# Nanobody variants against a DNA ligase BRCT domain

The target is the BRCT domain of DNA ligase from *Kocuria rhizophila*.

Target sequence: STPRTLEGVTVVVTGSLEGYSRDSAKEAILKRGGKASGSVSKKTHFLVAGDNAGTKLDKAESLGVPVLDEAGFEQLLAQGPEAFGDRADA

Starting nanobody, numbered sequentially along the chain: QVQLQESGGGLVQPGGSLRLSCAASGYNFKYFSMSWVRQAPEKGLEWVSTIGSVKNTTYYKDSVKGRFTVSRDNAKNTLYLQMNSLKPEDAAQYYCARHNGKEGIKDVEGFDLRGQGTQVTVSS

Predicted structure:
């Protein structure tokens, strides 16, 4: 019954989120058809950065990957990447 | 709808200055890295500068370092390019672009160009 809003979408979550554990954030992505990756690469569509996000922020910025806060993550889960305007690969 | 609108171009003498603006709407501006690119007559698109979304790290093409300053105001959804010490080779149509992360910040294939651009002309 969970909409698959993230089909084809790769997400990296880093740092500490208030409403999600590491495992629950991963589960939320997977339930919606997304891929949860441990590292940022050219294949990453979004980085979700909580507190103390570390060096993954630097990598995301150098690659031009959009960086979301927790509110943005919730929008992503609910609406998919179209919540943030047209996708580059669309 | 993602919309980008460039402004601030004009005619300037060599050594002069211009400040370009890019008004963004239709997306969450603060989450995205933004770039300036330019196109001179009979040339392809050329990356000029990029500013990051979180740490506001700035990146510049070597030939503009020290002369151009990119900045952003997330509260106003606006990207800026301050261009000082302008040279004839800087004359071009300037566009702002949103990054989507596919090809890195310097690769024009990753640029999401939506605006009409703004013309910068440098006359001797």
């Amino acid at each position: 019954s969970t909409p698959r809003t993230l089909e084809g979408v790769t997400v990296v979550v880093t740092g500490s989120l208030e409403g999600y554990s590491r495992d629950s954030a991963k589960e939320a992505i997977l339930k919606r058809g997304g891929k949860a990756s441990g590292s940022v690469s050219k294949k990453t569509h979004f980085l979700v950065a909580g507190d103390n996000a570390g060096t993954k922020l630097d990598k995301a910025e150098s690659l031009g990957v959009p960086v979301l806060d927790e509110a943005g993550f919730e929008q992503l889960l609910a609406q998919g990447p179209e919540a943030f305007g047209d996708r580059a690969d669309a | 709808q993602v919309q980008l609108q460039e402004s601030g171009g004009g005619l300037v003498q060599p050594g002069g200055s211009l400040r370009l603006s890019c008004a963004a709407s239709g997306y969450n501006f603060k989450y995205f890295s933004m770039s300036w690119v330019r196109q001179a007559p009979e040339k392809g698109l050329e990356w000029v500068s990029t500013i990051g979304s979180v740490k506001n790290t700035t990146y510049y093409k070597d030939s503009v370092k020290g002369r151009f300053t990119v900045s952003r105001d997330n509260a106003k959804n606006t990207l800026y390019l301050q261009m000082n010490s302008l040279k004839p080779e800087d004359a071009a149509q300037y566009y702002c672009a949103r990054h989507n992360g596919k090809e890195g910040i310097k690769d024009v294939e990753g640029f999401d160009l939506r605006g009409q651009g703004t013309q910068v002309t440098v006359s001797s």

Every structure and every verdict on binding here comes from prediction, not measurement.

## Variant 1: G52S

With G52S in CDR2, the nanobody outperforms the starting design in silico. Glycine only grazes the target's E61, whereas serine packs against this helical glutamate and hydrogen-bonds to it. The binder's T57 gives up its own hydrogen bond to E61, so the gain may reflect a better placed hydroxyl beside the carboxylate. This variant becomes the parent sequence, on which further changes are made.

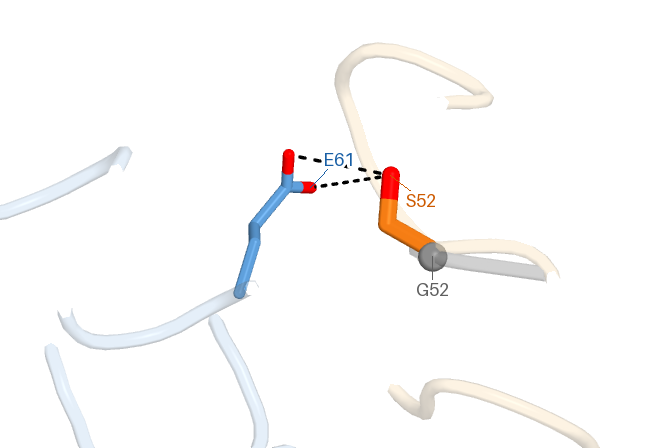
G52S beside target E61, with the old side chain in gray, the new one in orange and the target's residues in blue. Dashes in these pictures mark polar contacts in a single prediction; the text counts only contacts that most of the models share.

## Variant 2: V54S and I105P

Combining V54S in CDR2 with I105P in CDR3 gives a variant that heavily underperforms the parent sequence in silico. In the parent, V54 rests against target L57 and V67, and I105 against target L63. The variant has no reliably modelled pose. Serine puts a polar group on a nonpolar patch and proline restricts the loop backbone, so either or both could be responsible. Neither is kept.

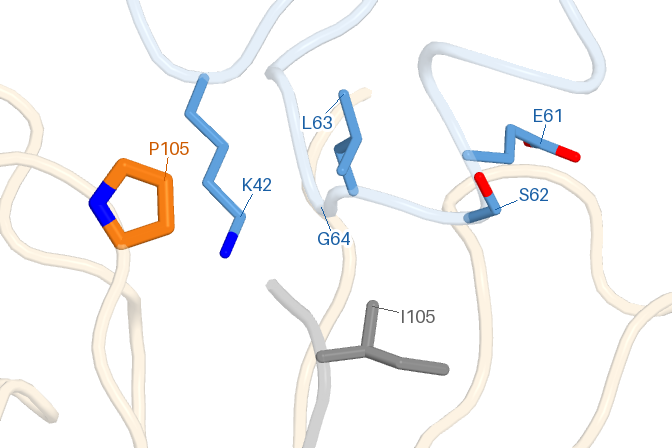
I105P, with the variant overlaid on the parent's pose, near target K42, E61, S62, L63 and G64.

## Variant 3: V54A

V54A alone underperforms by a wide margin in silico. Valine covers target L57 and V67 while its backbone hydrogen-bonds to target E61, and with alanine no dependable complex emerges. Alanine could still make the backbone bond, which suggests that the missing methyl groups matter. The parent keeps V54.

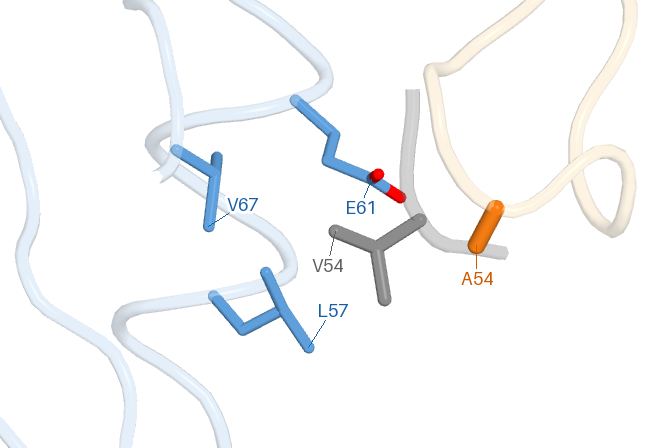
V54A, superimposed on the parent's pose, with target L57, E61 and V67.

## Variant 4: R98P

The CDR3 change R98P underperforms the parent sequence in silico. Arginine donates a hydrogen bond to the backbone of target F84, while proline makes no lasting contact. The binder's Y31 also loses its packing on target V67 and its bond to the backbone of target G72, so the disturbance appears to reach CDR1. R98 stays.

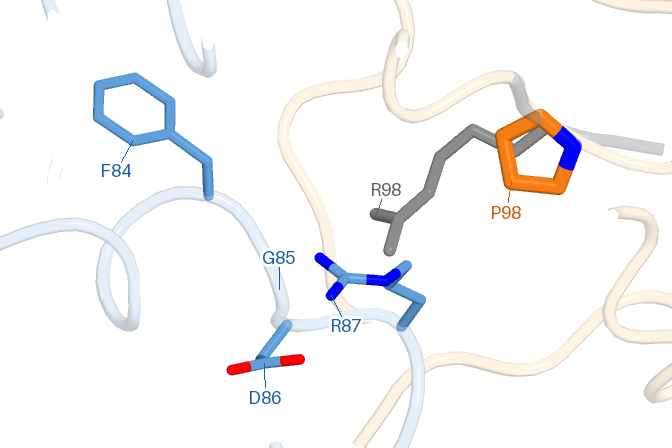
R98P next to target F84, G85, D86 and R87.

## Variant 5: V54I

In silico, V54I in CDR2 greatly underperforms the parent. Valine's fit against target L57 and V67 gives way to an uncertain placement of the whole nanobody. Isoleucine is also nonpolar and branched, but one carbon larger. Since the smaller alanine fares poorly too, this site probably selects for size and shape as well as hydrophobicity. The change is dropped.

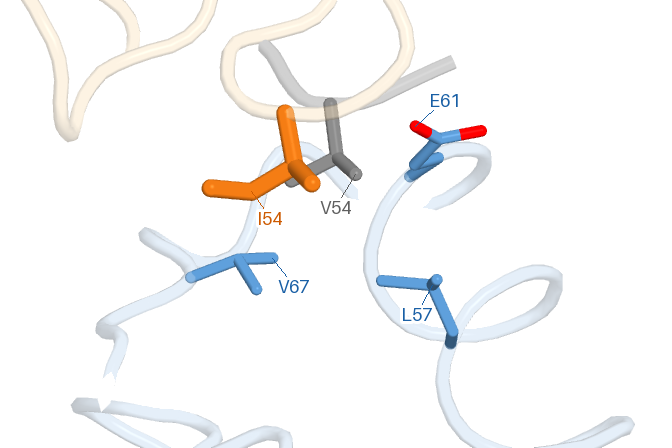
V54I with target L57, E61 and V67.

## Variant 6: T57S

The variant carrying T57S in CDR2 underperforms sharply in silico and is set aside. The parent's T57 only brushes target E61, yet removing its methyl group leaves no trustworthy pose. The contacts do not explain this, though threonine's branched side chain may help hold CDR2 in shape.

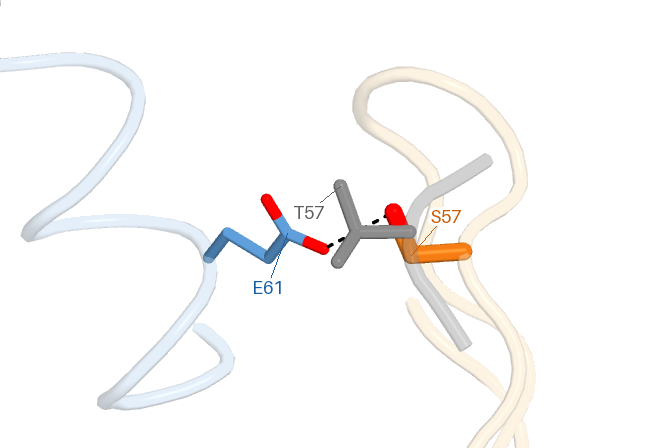
T57S near target E61.

## Variant 7: K55H

K55H, also in CDR2, strongly underperforms the parent sequence in silico. Lysine lies along target L57 and E61, forms a salt bridge with target D58 and bonds to E61 through its backbone. The histidine variant cannot be placed with confidence. Being shorter and mostly uncharged, histidine is likely a poor partner for this acidic helix face. K55 is retained.

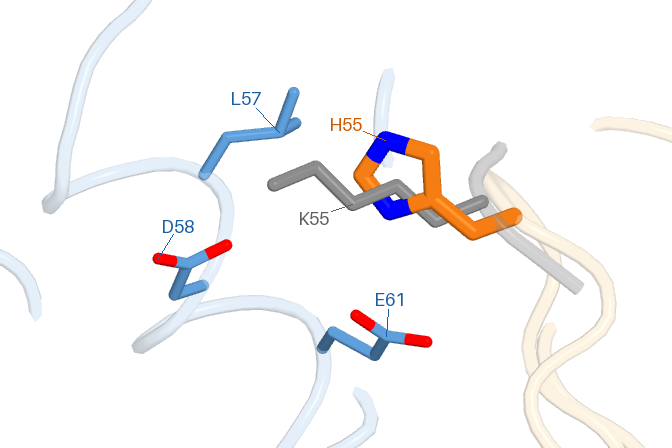
K55H facing target L57, D58 and E61.

## Variant 8: Y27F and N56L

Together, Y27F in CDR1 and N56L in CDR2 outperform the parent in silico. Position 27 skims target F84 and G85 as either tyrosine or phenylalanine, and position 56 has no persistent target contact before or after. Both changes remove polar groups, but the contacts offer no explanation, and the gain cannot be assigned to either alone. Both enter the parent sequence.

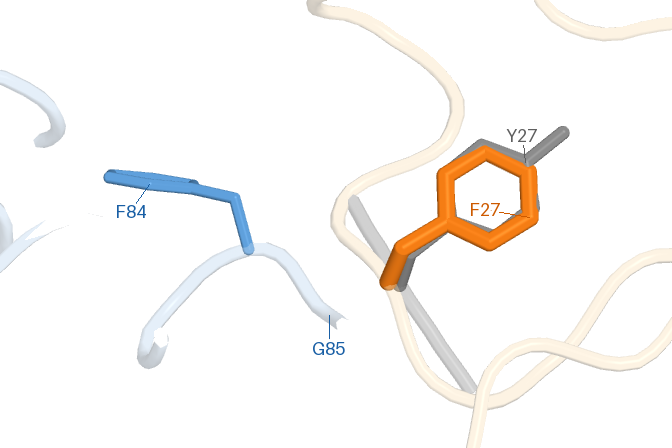
Y27F alongside target F84 and G85.

## Variant 9: N28P

Introducing N28P into CDR1 yields a variant that outperforms the parent sequence in silico. Asparagine and proline both pack against target F84, so the partner is unchanged. Proline's compact, nonpolar ring may suit the aromatic surface better, and its restricted backbone may steady the loop. N28P is carried forward.

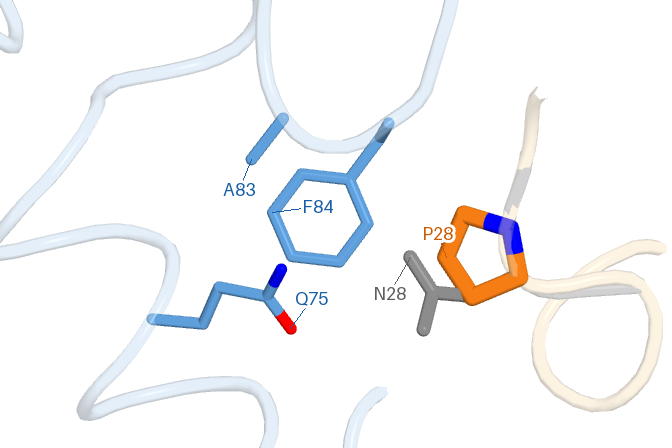
N28P with target Q75, A83 and F84.

## Variant 10: K55P

With K55P in CDR2, the design underperforms severely in silico. No convincing pose remains to compare with lysine's contacts on target L57, D58 and E61. Proline has neither a charge for D58 nor a backbone NH to offer E61. As with histidine, the loss of a long, positive side chain is a plausible cause. Lysine stays in the parent.

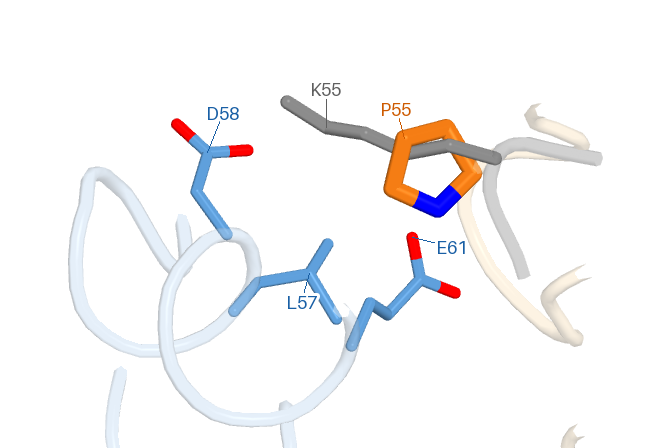
K55P, laid over the parent's pose, beside target L57, D58 and E61.

## Variant 11: G104N

G104N in CDR3 underperforms the parent in silico and is not kept. Either residue makes only glancing contact with target S62 and L63, and the binder's neighbouring I105 even gains packing on S62. The contacts therefore do not account for the decline. The loop may prefer a backbone shape that glycine adopts more easily.

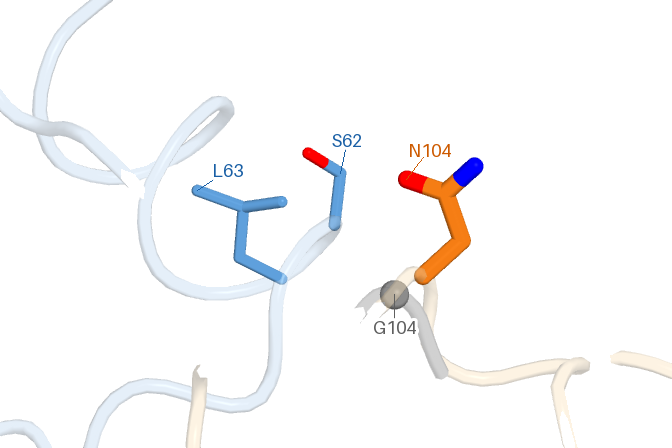
G104N close to target S62 and L63.

## Variant 12: F32V

The CDR1 change F32V leaves the variant far underperforming the parent sequence in silico. Phenylalanine packs on both P66 and F84 of the target, joining two loop segments that are distant in sequence. With valine, the binding mode is unresolved. Its short side chain probably cannot span the same surface, and F32 is retained.

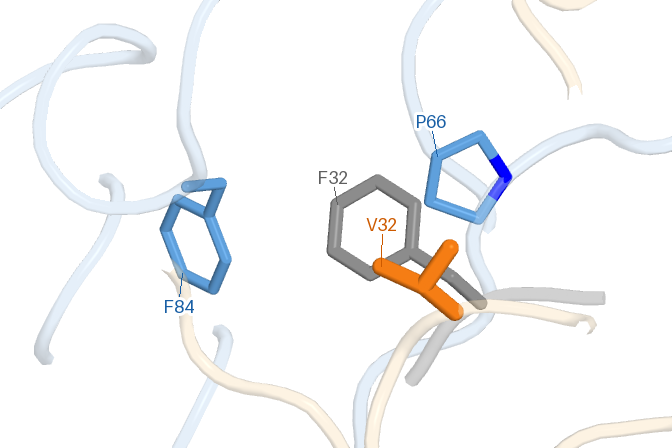
F32V with target P66 and F84.

## Variant 13: Y31V

Y31V in CDR1 underperforms substantially in silico. Tyrosine packs against target V67, L68, D69, G72 and F84, and hydrogen-bonds to D69 and the backbone of G72. Valine preserves the main-chain hydrogen bond with V67 but packs only on target P66 and L68. Backbone pairing alone seems unable to make up for the ring and its hydroxyl. The parent keeps Y31.

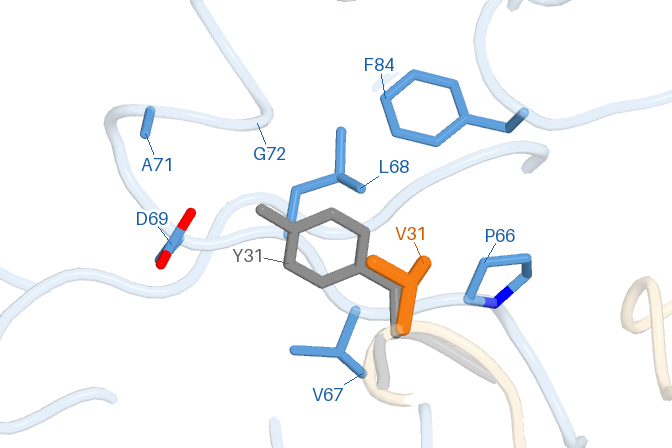
Y31V among target P66, V67, L68, D69, A71, G72 and F84.

## Variant 14: K102N

In silico, K102N in CDR3 roughly matches the parent sequence. Lysine's salt bridge with target D89 disappears, and asparagine makes only faint contact with target K42 and R87. D89 lies in a loop at the end of the target chain, where an exposed charge pair may contribute little. With no clear gain, K102 stays.

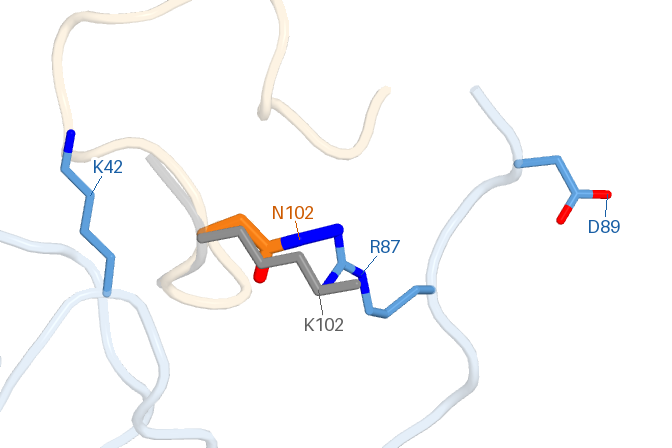
K102N near target K42, R87 and D89.

## Variant 15: P28L

The P28L variant, altered in CDR1, underperforms the parent by a large margin in silico. Leucine still packs on target F84. Elsewhere, the binder's S53 loses its backbone hydrogen bond to target E61, while its I105 gains packing on target S62. Asparagine, proline and leucine all reach F84, so proline's advantage more likely comes from its shape or backbone constraint than from hydrophobicity alone. P28 remains.

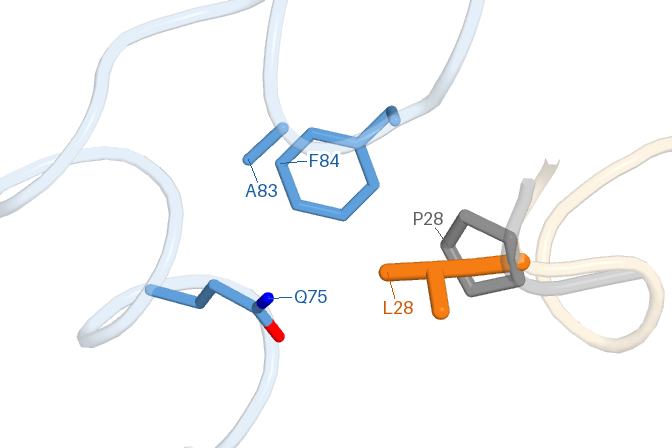
P28L beside target Q75, A83 and F84.

## Variant 16: Y31E

Placing Y31E in CDR1 makes the design underperform drastically in silico. Tyrosine's broad packing on target V67, L68, D69, G72 and F84 has no counterpart, because no credible pose is found. Glutamate could be repelled by D69, but neutral valine also fares poorly here, so loss of the aromatic side chain is the likelier shared cause. The change is discarded.

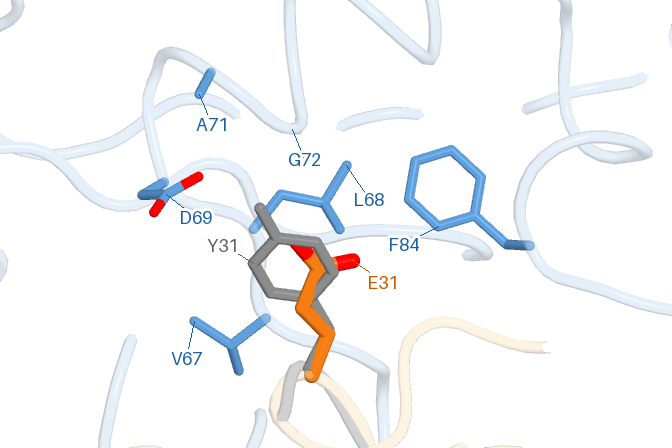
Y31E, overlaid on the parent's pose, with target V67, L68, D69, A71, G72 and F84.

## Variant 17: F32M

F32M in CDR1 greatly underperforms the parent sequence in silico. Methionine maintains packing on target P66 and F84 and also reaches target R87. However, the binder's V2 loses its packing on target G85, as does its H99 on target G64. Taken with the valine result, this suggests that a flat, rigid ring seats the surrounding interface in a way these aliphatic chains do not. F32 is kept.

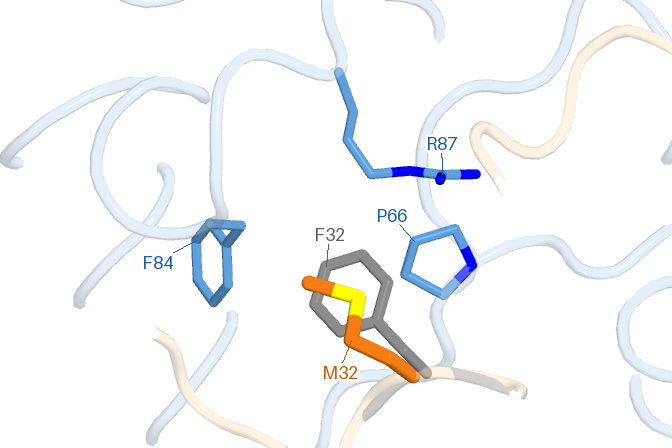
F32M with target P66, F84 and R87.

## The resulting design

The best design overall is variant 9, which carries G52S, Y27F, N56L and N28P. It far outperforms the starting nanobody in silico, and its interface is predicted with confidence.

Final sequence: QVQLQESGGGLVQPGGSLRLSCAASGFPFKYFSMSWVRQAPEKGLEWVSTISSVKLTTYYKDSVKGRFTVSRDNAKNTLYLQMNSLKPEDAAQYYCARHNGKEGIKDVEGFDLRGQGTQVTVSS

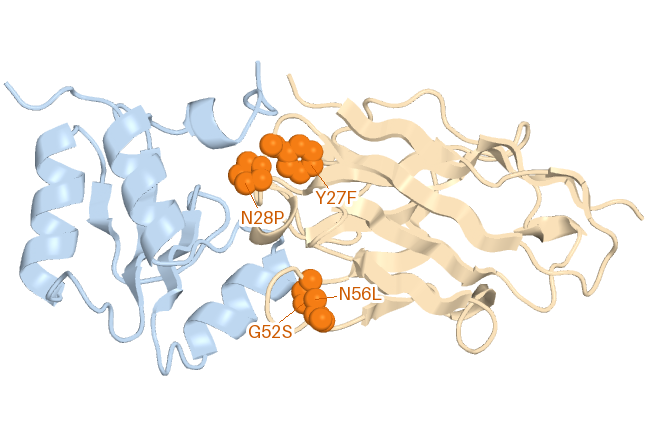
The whole final complex, with the target in pale blue, the binder in pale orange and the side chains that differ from the start as orange spheres.

## What this target wants from a binder

On the target surface formed by P66 to D69, G72 and F84, the predictions favor two aromatic residues from CDR1. Tyrosine at binder position 31 combines broad packing with hydrogen bonds, and phenylalanine at 32 spans target P66 and F84. Proline is the preferred residue of those tried at 28.

Against the target helix bearing L57, D58 and E61, they favor a closely fitted CDR2: serine at 52 to bond with E61, valine at 54 for the nonpolar patch, and lysine at 55 to pair with D58. Threonine is preferred to serine at binder position 57 despite its marginal contact. The binder's F27 and L56 are supported only as a pair.

In CDR3, arginine at 98 supplies hydrogen bonds to the target backbone at F84 and D86, and glycine is preferred to asparagine at 104. Position 102 tolerates asparagine, so its modelled salt bridge appears dispensable.

Predicted binding suffers when the aromatics at 31 or 32 are replaced, V54 is made larger or smaller, K55 gives way to histidine, P28 gives way to leucine, or proline is placed at 55 or 98. Even conservative changes deserve caution in CDR2, where a single carbon added or removed can cost the modelled pose.